Side-chain requirements of a minibinder against a Globicatella DUF1934 protein

The binder covered a surface of the Globicatella DUF1934 domain-containing protein built mostly from β-strands, where aromatic and aliphatic side chains lay alongside charged residues and polar loops. All structures and binding outcomes described here were predicted by computer, and none was measured.

Target sequence: MKRESVTVKVTQKILDSTTKRIEKWRHQTQGEYYQLNSFEKITYEDQQGQMVHVKWFPNNGNLEISYGSTRLLFNKEEPTQLAYSTTQGLMVFDVLTHRISIANNKISVDYQLLNENKPIGDYDFRLIYHQ

Starting binder sequence: MSYEDLSPREKAFVEAFDNGEDEGSQQGADVSDSGPPSWKPMMLPILVKASKRKIREIEAGGANSKEDKERIKRLKIVIKEHEIALAQ

A model of the two together, with the target as the first chain:
């Protein structure tokens, strides 16, 4: 296992399916890079102090972003599901991955969320890291 | 790997990021730079939207059964809890 401290720069863009409004935000922080046998990972704290794990798998090109009990699996070949736990039960979303791009130090994903086959929004996530 | 070792495309991303620039077109878009910067705040509006939409669907179907009324009640609880969290 290889571990390095890195500067992490993240942007996210959200397009609301109904209003067509676009929201963008960015975040810079210090995080950790890990290289393991079957995947690479970045961890960082978001602006609310939540630890985020961004994990990518060179063997199949899949990407996973998780925080707390929430796990977003991105698979370009087929839809995946996000099950979100609420006090009133589970809410299930389909995750439709449009594009994953994994470069040397830049991770990108474009995706759509649906609930009960109806669009919620379109999203992009971009992360770059460097020492 | 330091900044100097990044590719030209990666350096362009960093420079746009550092300057607060958008990589895409901004024409006609209502852009907020002060929006939520994290995954938890992003999911809260998604949950509220899905819950509100489901309530509208049940009501459009008549909302006549005890089960329908119970579902609406639970969805309203989800909305309230998450709107309180959004206000933080």
């Amino acid at each position: 296992m290889k571990r390095e401290s890195v500067t992490v720069k993240v942007t996210q863009k959200i397009l609301d399916s109904t209003t067509k409004r676009i929201e963008k935000w960015r975040h810079q922080t210090q995080g950790e890079y890990y290289q393991l046998n079957s995947f690479e990972k970045i961890t960082y704290e978001d602006q609310q102090g939540q630890m985020v794990h961004v994990k990518w798998f060179p063997n199949n090109g899949n990407l996973e972003i998780s925080y707390g009990s929430t796990r977003l699996l991105f698979n370009k070949e087929e839809p995946t599901q996000l099950a979100y736990s609420t006090t009133q039960g589970l809410m299930v979303f389909d995750v439709l991955t449009h594009r994953i791009s994994i470069a040397n130090n830049k991770i990108s994903v474009d995706y759509q969320l649906l609930n009960e086959n109806k669009p919620i929004g379109d999203y992009d996530f971009r992360l770059i890291y460097h020492q | 790997m330091s900044y100097e070792d990044l590719s030209p495309r990666e350096k362009a991303f960093v420079e746009a990021f550092d300057n607060g620039e958008d990589e895409g077109s901004q024409q006609g878009a209502d852009v907020s730079d002060s929006g939520p910067p994290s995954w938890k705040p992003m999911m809260l509006p998604i949950l509220v939207k899905a819950s509100k939409r489901k309530i509208r669907e049940i009501e459009a179907g008549g909302a006549n059964s005890k089960e329908d009324k119970e579902r609406i009640k639970r969805l309203k609880i989800v909305i309230k809890e998450h709107e309180i969290a959004l206000a933080q």

The 88-residue binder met the target with three helices, a short strand and their adjoining loops. Each candidate was made from, and compared with, the best design so far, termed the reference.

The first candidate combined F17I, D33E, M43Q and V78A. Binder F17 had rested on a target patch including V10, T11 and R26, while D33 grazed target K24, M43 met target L82 and Y84, and V78 met target Q88. The predicted effect on binding was strongly negative. No reliable complex emerged, perhaps because the mutations together removed too much hydrophobic surface.

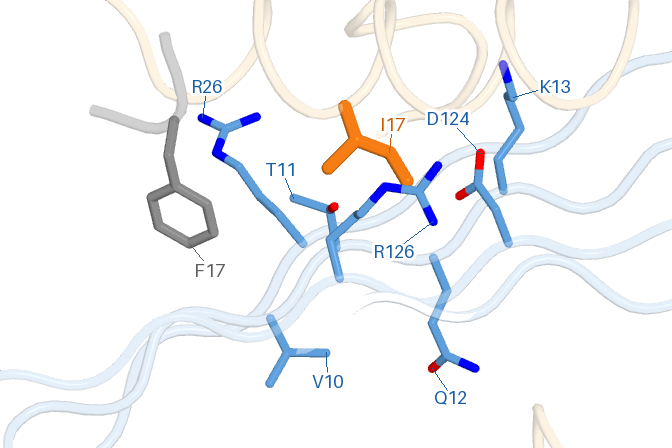
F17I is overlaid on the reference pose near target V10, T11 and R26, with the old side chain gray, the new one orange and target residues blue. Each close-up shows one of several predicted models, with close polar atoms joined by dashes; the text counts only contacts that most of the models share.

L47V shortened a helix 2 side chain that lay against target Y84, M91 and F93. The substitution greatly enhanced predicted affinity and entered the reference. Valine kept those partners, while binder H82 gained a hydrogen bond to target Y84 and binder P37 reached target R26 and H27. The smaller residue may have let the binder settle closer.

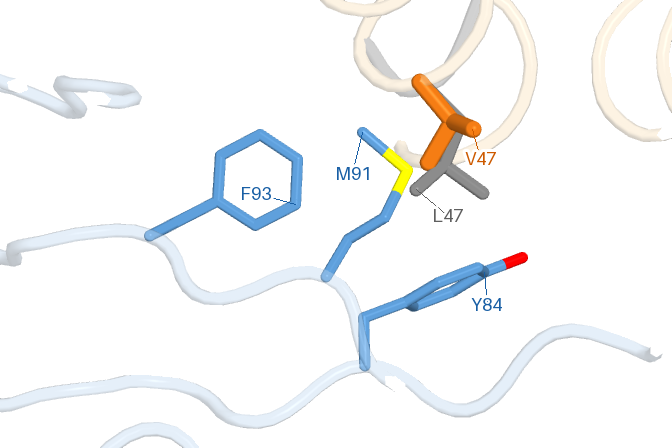
L47V is shown with target Y84, M91 and F93.

H82N replaced the helix 3 histidine that packed against and hydrogen-bonded to target Y84. The computed verdict was weaker binding. Asparagine hardly reached the tyrosine, suggesting that a short amide could not replace the ring's combination of reach and packing.

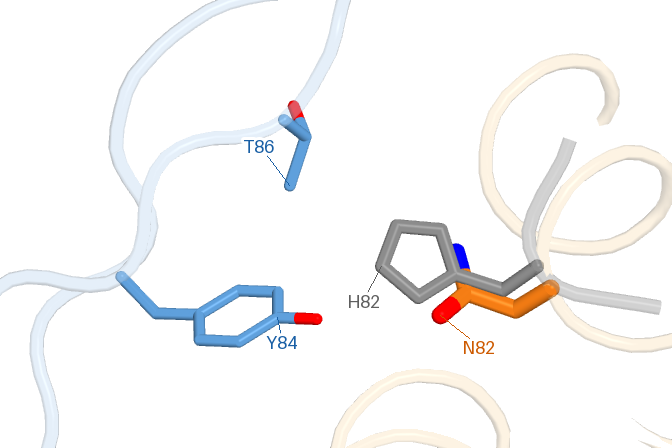
H82N is shown with target Y84 and T86.

E10Q neutralized a loop residue that touched target I128 and hydrogen-bonded to the backbone of target N105. With this mutation, the binder was expected to bind about equally well, and the reference stood. The pose shifted and the glutamine bonded to target D122, so new contacts apparently offset those lost near the binder's N-terminus.

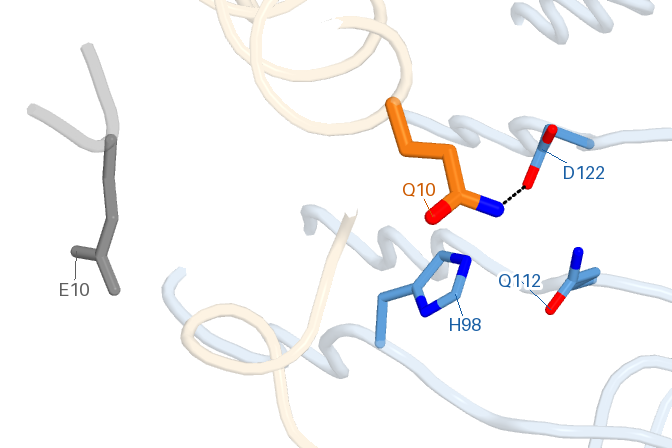
E10Q is overlaid on the new pose near target H98, Q112 and D122.

S32V altered a strand residue in marginal contact with target K24. This candidate roughly matched the reference in predicted binding and was set aside. Valine, which suits β-strands, formed a backbone hydrogen bond with target I22, but binder M42 lost target I14, possibly cancelling the gain.

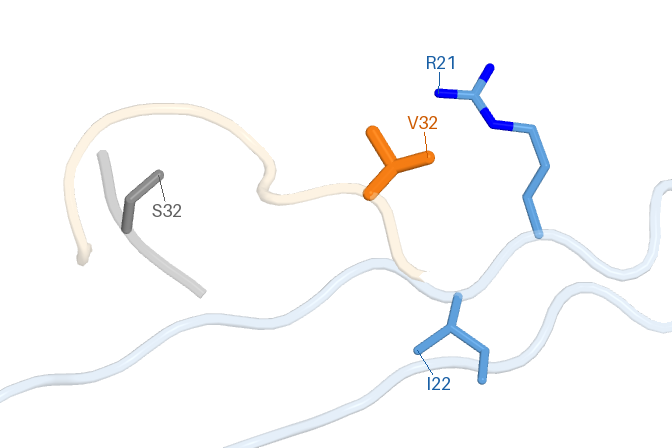
S32V is overlaid on the new pose near target R21 and I22.

M1A, L44V, E57I and E81R came together. Binder M1 had bonded through its backbone to target Q131, L44 had skimmed target Y84, E57 had a salt bridge to target K118, and E81 a hydrogen bond to target T87. With these in place, the binder plausibly bound much worse, as modelled. The pose moved and those polar bonds disappeared, a likely cost that could not be assigned to one mutation.

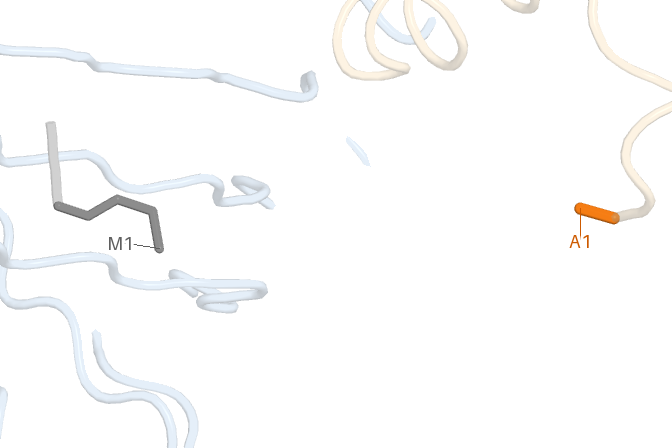
M1A is overlaid on the new pose, with no target residue near enough to draw.

The next candidate carried W39I, M43V, V47Y and R71Y. Binder W39 had occupied a pocket lined by target V52, I65, Y67, L72 and F125, M43 and V47 had shared target Y84 and F93, and R71 had paired with target E116. The computed effect on binding was severely negative. The binder could not be placed with confidence, and shrinking two hydrophobic anchors while enlarging another probably spoiled the fit of helix 2.

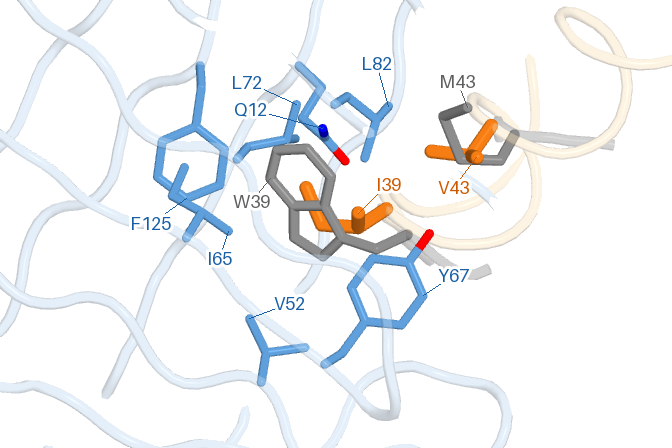
W39I and M43V are shown with target V52, Y67, L82 and F125.

S32V was then paired with P37F. The serine had grazed target K24, and the loop proline had touched target W25, R26, H27 and Q47. The pair enhanced predicted affinity, and both were carried forward. Binder F37 packed against target Q12, W25, R26 and F125, and backbone hydrogen bonds joined binder V32, S34 and F37 to the target strand bearing I22, K24 and R26. Since S32V alone had been neutral, the phenylalanine probably secured this pairing, perhaps with the valine's help.

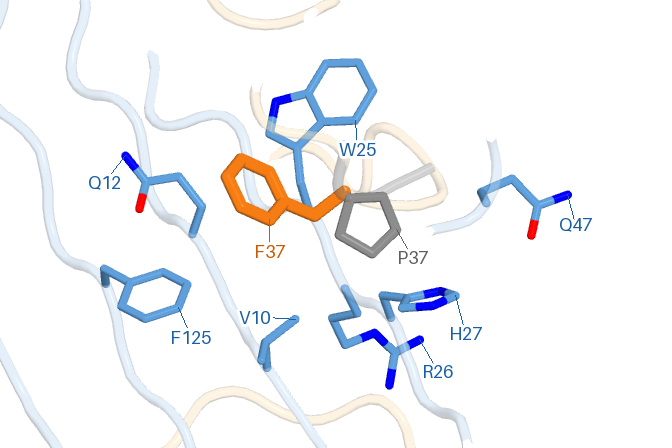
P37F is shown with target Q12, W25, R26 and F125.

D33L and K54E changed a strand residue and a helix 2 residue that formed salt bridges with target R26 and E116, respectively. The prediction was for poorer binding. Both bridges were lost, and binder E54 now faced the like charge of target E116, so either change could have contributed.

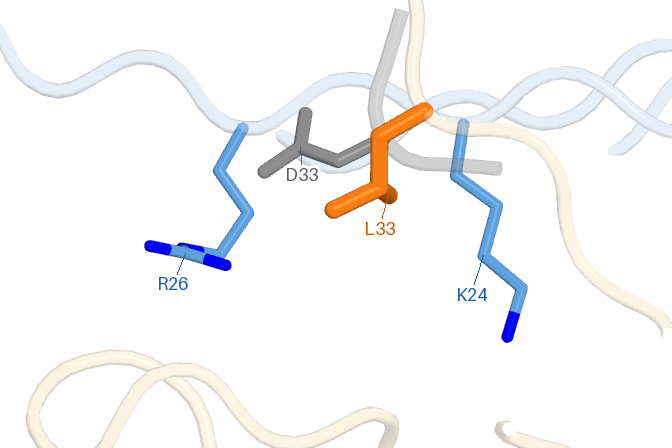
D33L is shown with target K24 and R26.

E21R and I77R replaced a loop residue whose backbone bonded to target K24 and a helix 3 residue resting on target Q88. So altered, the binder was predicted to bind about as well, and neither mutation was kept. Both contacts survived, and binder R77 added a hydrogen bond to target Q88, suggesting tolerant sites where another polar bond counted for little.

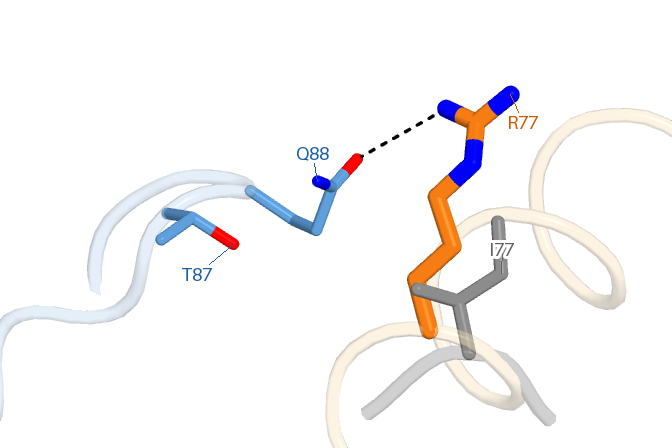
I77R is shown with target T87 and Q88.

S34T and R53Q followed. Binder S34 had contacted target K24 and W25, while R53 in helix 2 hydrogen-bonded to the backbone of target N115, K118 and P119. This candidate underperformed the reference in predicted binding. Threonine preserved the serine's contacts, whereas the shorter glutamine lost the arginine's bonds, making R53Q the likelier, though unproven, cause.

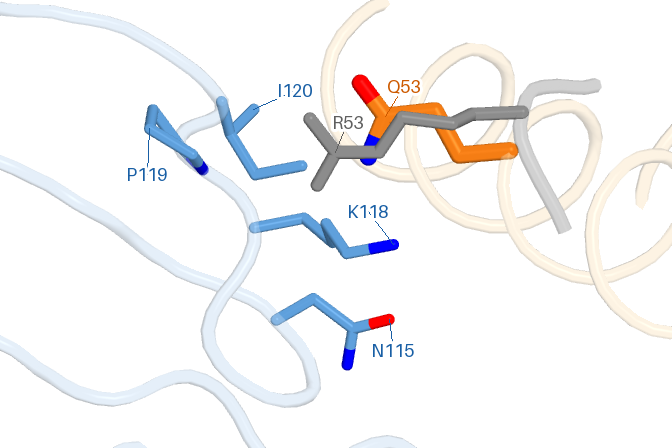
R53Q is shown with target N115, K118, P119 and I120.

Another candidate combined L6T, F17W, F37Y and S51Y. Binder L6 had lain on target N105 and H130, F17 on the patch around target T11, and F37 against target W25 and F125, while S51 brushed target M91. With all four in place, modelled binding was much weaker. Binder Y51 gained packing on target M91, but T6 lost the leucine's partners, W17 lost target T11, and Y37 hydrogen-bonded to target Q12 while leaving target R26 and F125. The larger rings may have fitted poorly.

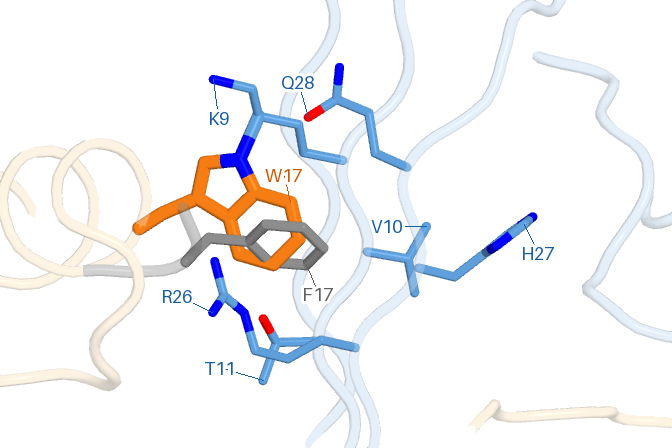
F17W is shown with target K9, T11, R26 and Q28.

D18W, V31D, W39L and I77N were made together. Binder D18 had paired with target K9, V31 had touched target I22 and K24, W39 had filled its pocket, and I77 had met target Q88. The predicted effect was again strongly negative. In a shifted pose, binder W18 lay near target H98, D31 made little contact, and L39 retained only target Y67. An underfilled pocket was one plausible cause.

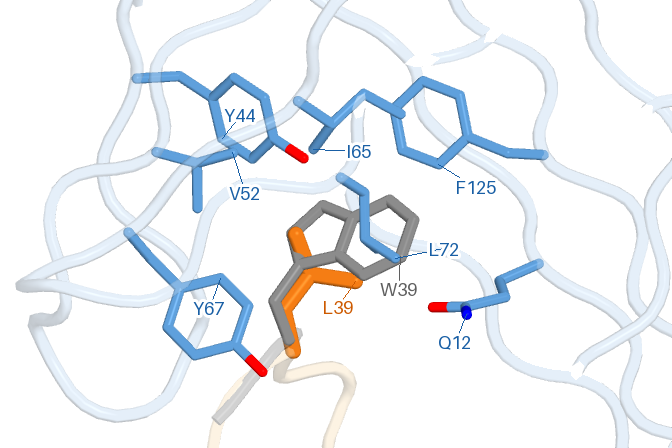
W39L is shown with target V52, I65, Y67 and F125.

S38M lengthened a loop residue lying against target D46. The substitution was essentially neutral for predicted affinity and was not retained. Methionine also reached target Q47 and Q48, but binder P41 lost the latter, so one contact seemed to replace another.

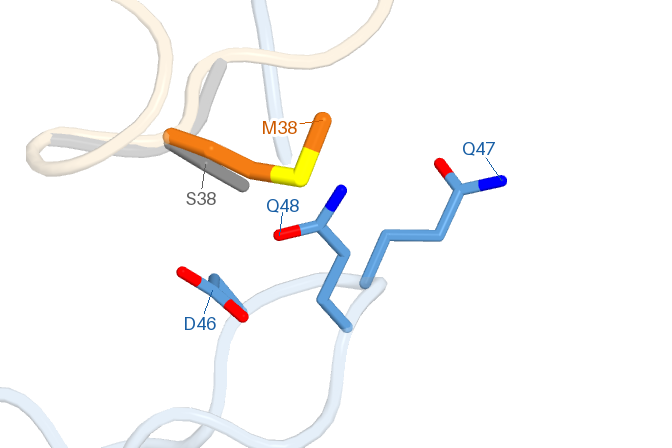
S38M is shown with target D46, Q47 and Q48.

P36Y replaced a loop proline that rested on target Q47. The computed call was worse binding. Tyrosine kept that contact, but binder G35 and F37 lost their backbone bonds to target R26. The rigid proline had probably held the loop in register.

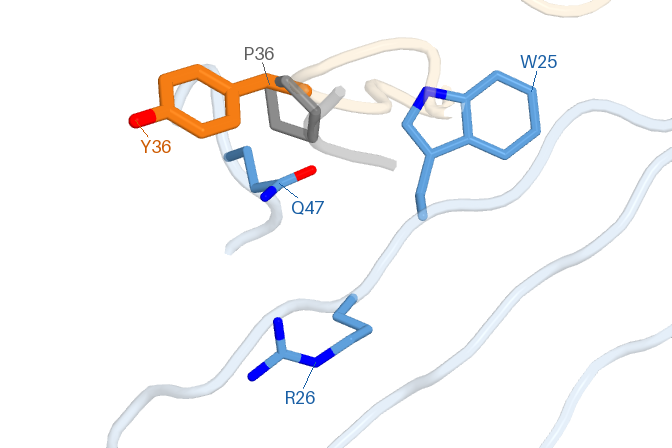
P36Y is shown with target W25, R26 and Q47.

M1W, L6T, K49M and R71Q formed the next set. Binder M1 had touched target Y33, Y129 and Q131, and L6 target N105 and H130; K49 had bonded to the backbone of target I120, and R71 had grazed target E116. This candidate was predicted to outbind the reference and replaced it. The pose shifted, placing binder W1 on target P79 and L96 and binder F13 on target L15 and I22. Binder M49 packed against target I120, while T6 and Q71 made little or no contact. New hydrophobic packing may explain the gain, although no mutation was isolated.

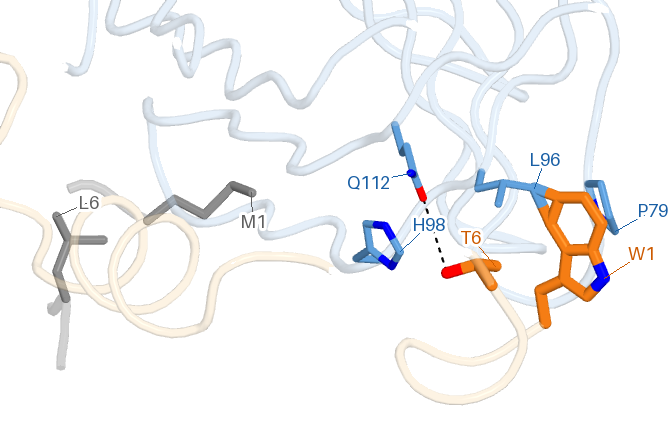
M1W and L6T are overlaid on the new pose near target P79, L96, H98 and Q112.

K54H exchanged the helix 2 lysine that formed a salt bridge with target E116. The binder was expected to bind about equally well, and lysine stayed. Histidine kept the packing without the bridge, implying that this charge pair was dispensable.

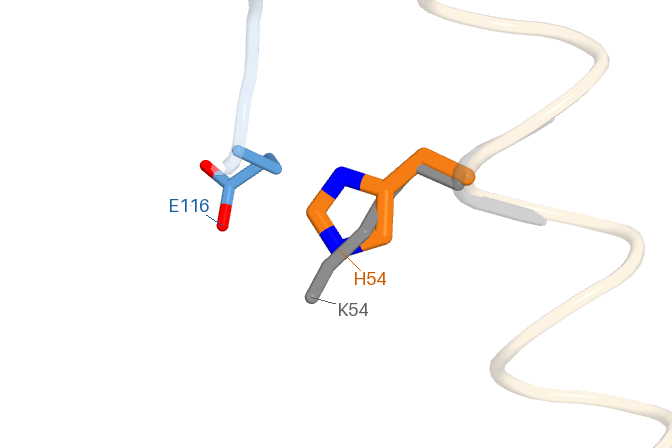
K54H is shown with target E116.

V31D and F37W altered the strand valine lying on target K24 and the loop phenylalanine set against target Q12, W25, R26 and F125. In the prediction, this candidate fell short of the reference. Tryptophan lost target R26 and F125, aspartate scarcely touched target K24, and backbone pairing with target I22 lapsed. Excess bulk or aspartate's low strand propensity could have been responsible.

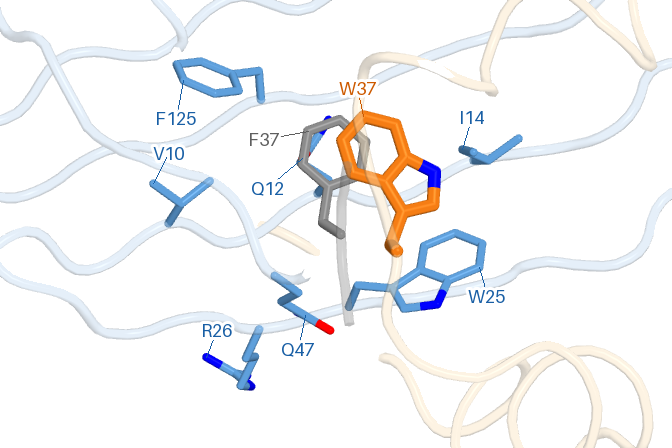
F37W is shown with target Q12, W25, R26 and F125.

W1M, F17D, N19R and P36A were also combined. Binder W1 had covered target P79 and L96, F17 had contacted target K13 and R126, N19 had no stable partner, and P36 had met target Q47. With these in place, binding was modelled as weaker. Binder positions 1, 17 and 19 made no lasting contact, A36 only brushed its partner, and the pose shifted, possibly through lost aromatic packing and a looser loop.

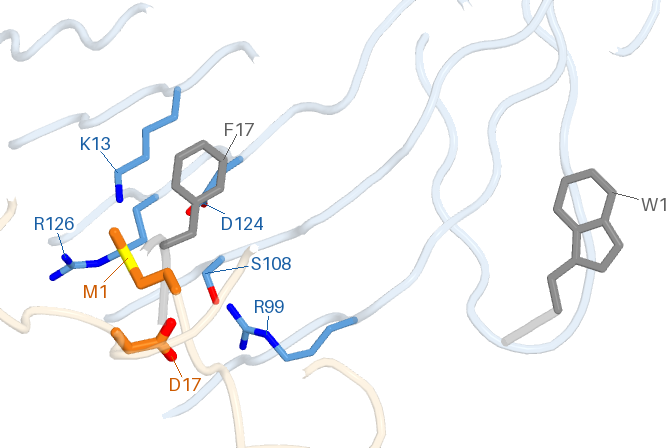
F17D and W1M are overlaid on the new pose with target K13, R99 and R126.

The best design overall was the sixteenth candidate, which carried M1W, L6T, S32V, P37F, L47V, K49M and R71Q. Its predicted binding was far better than that of the starting binder, and its interface was modelled with confidence.

Final binder sequence: WSYEDTSPREKAFVEAFDNGEDEGSQQGADVVDSGPFSWKPMMLPIVVMASKRKIREIEAGGANSKEDKEQIKRLKIVIKEHEIALAQ

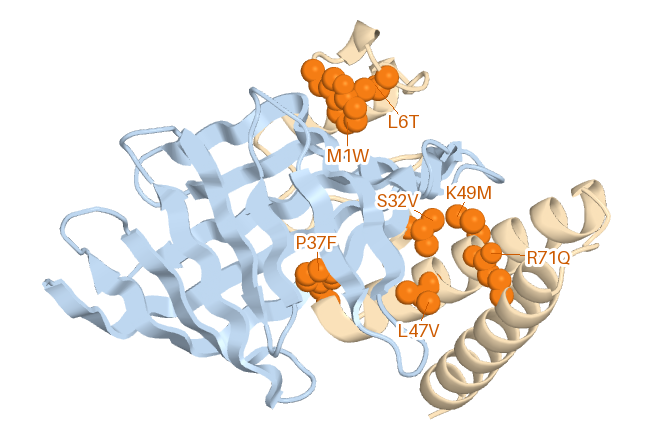
The final complex is shown with the target pale blue, the binder pale orange and side chains that differ from the start as orange spheres.

The predictions favored a hydrophobic face on binder helix 2, with W39 in the pocket around target Y67 and F125, and M43 and a compact valine at 47 against target Y84 and F93. They also favored backbone pairing along target I22 to R26, supported by binder V32, a rigid P36 and phenylalanine at 37. Around this core, the preferred design kept H82 on target Y84 and the long R53 against the target backbone, while support for hydrophobic residues at binder positions 1 and 49 came only from combined mutations.

The predictions argued against asparagine at binder position 82 and tyrosine at 36. Less certainly, because these changes came in groups, they disfavored smaller residues at 39, 43 and 53, larger rings at 37 and 47, aspartate at 31, and an acidic side chain facing target E116. Added contacts at binder positions 38 and 77 brought no predicted benefit.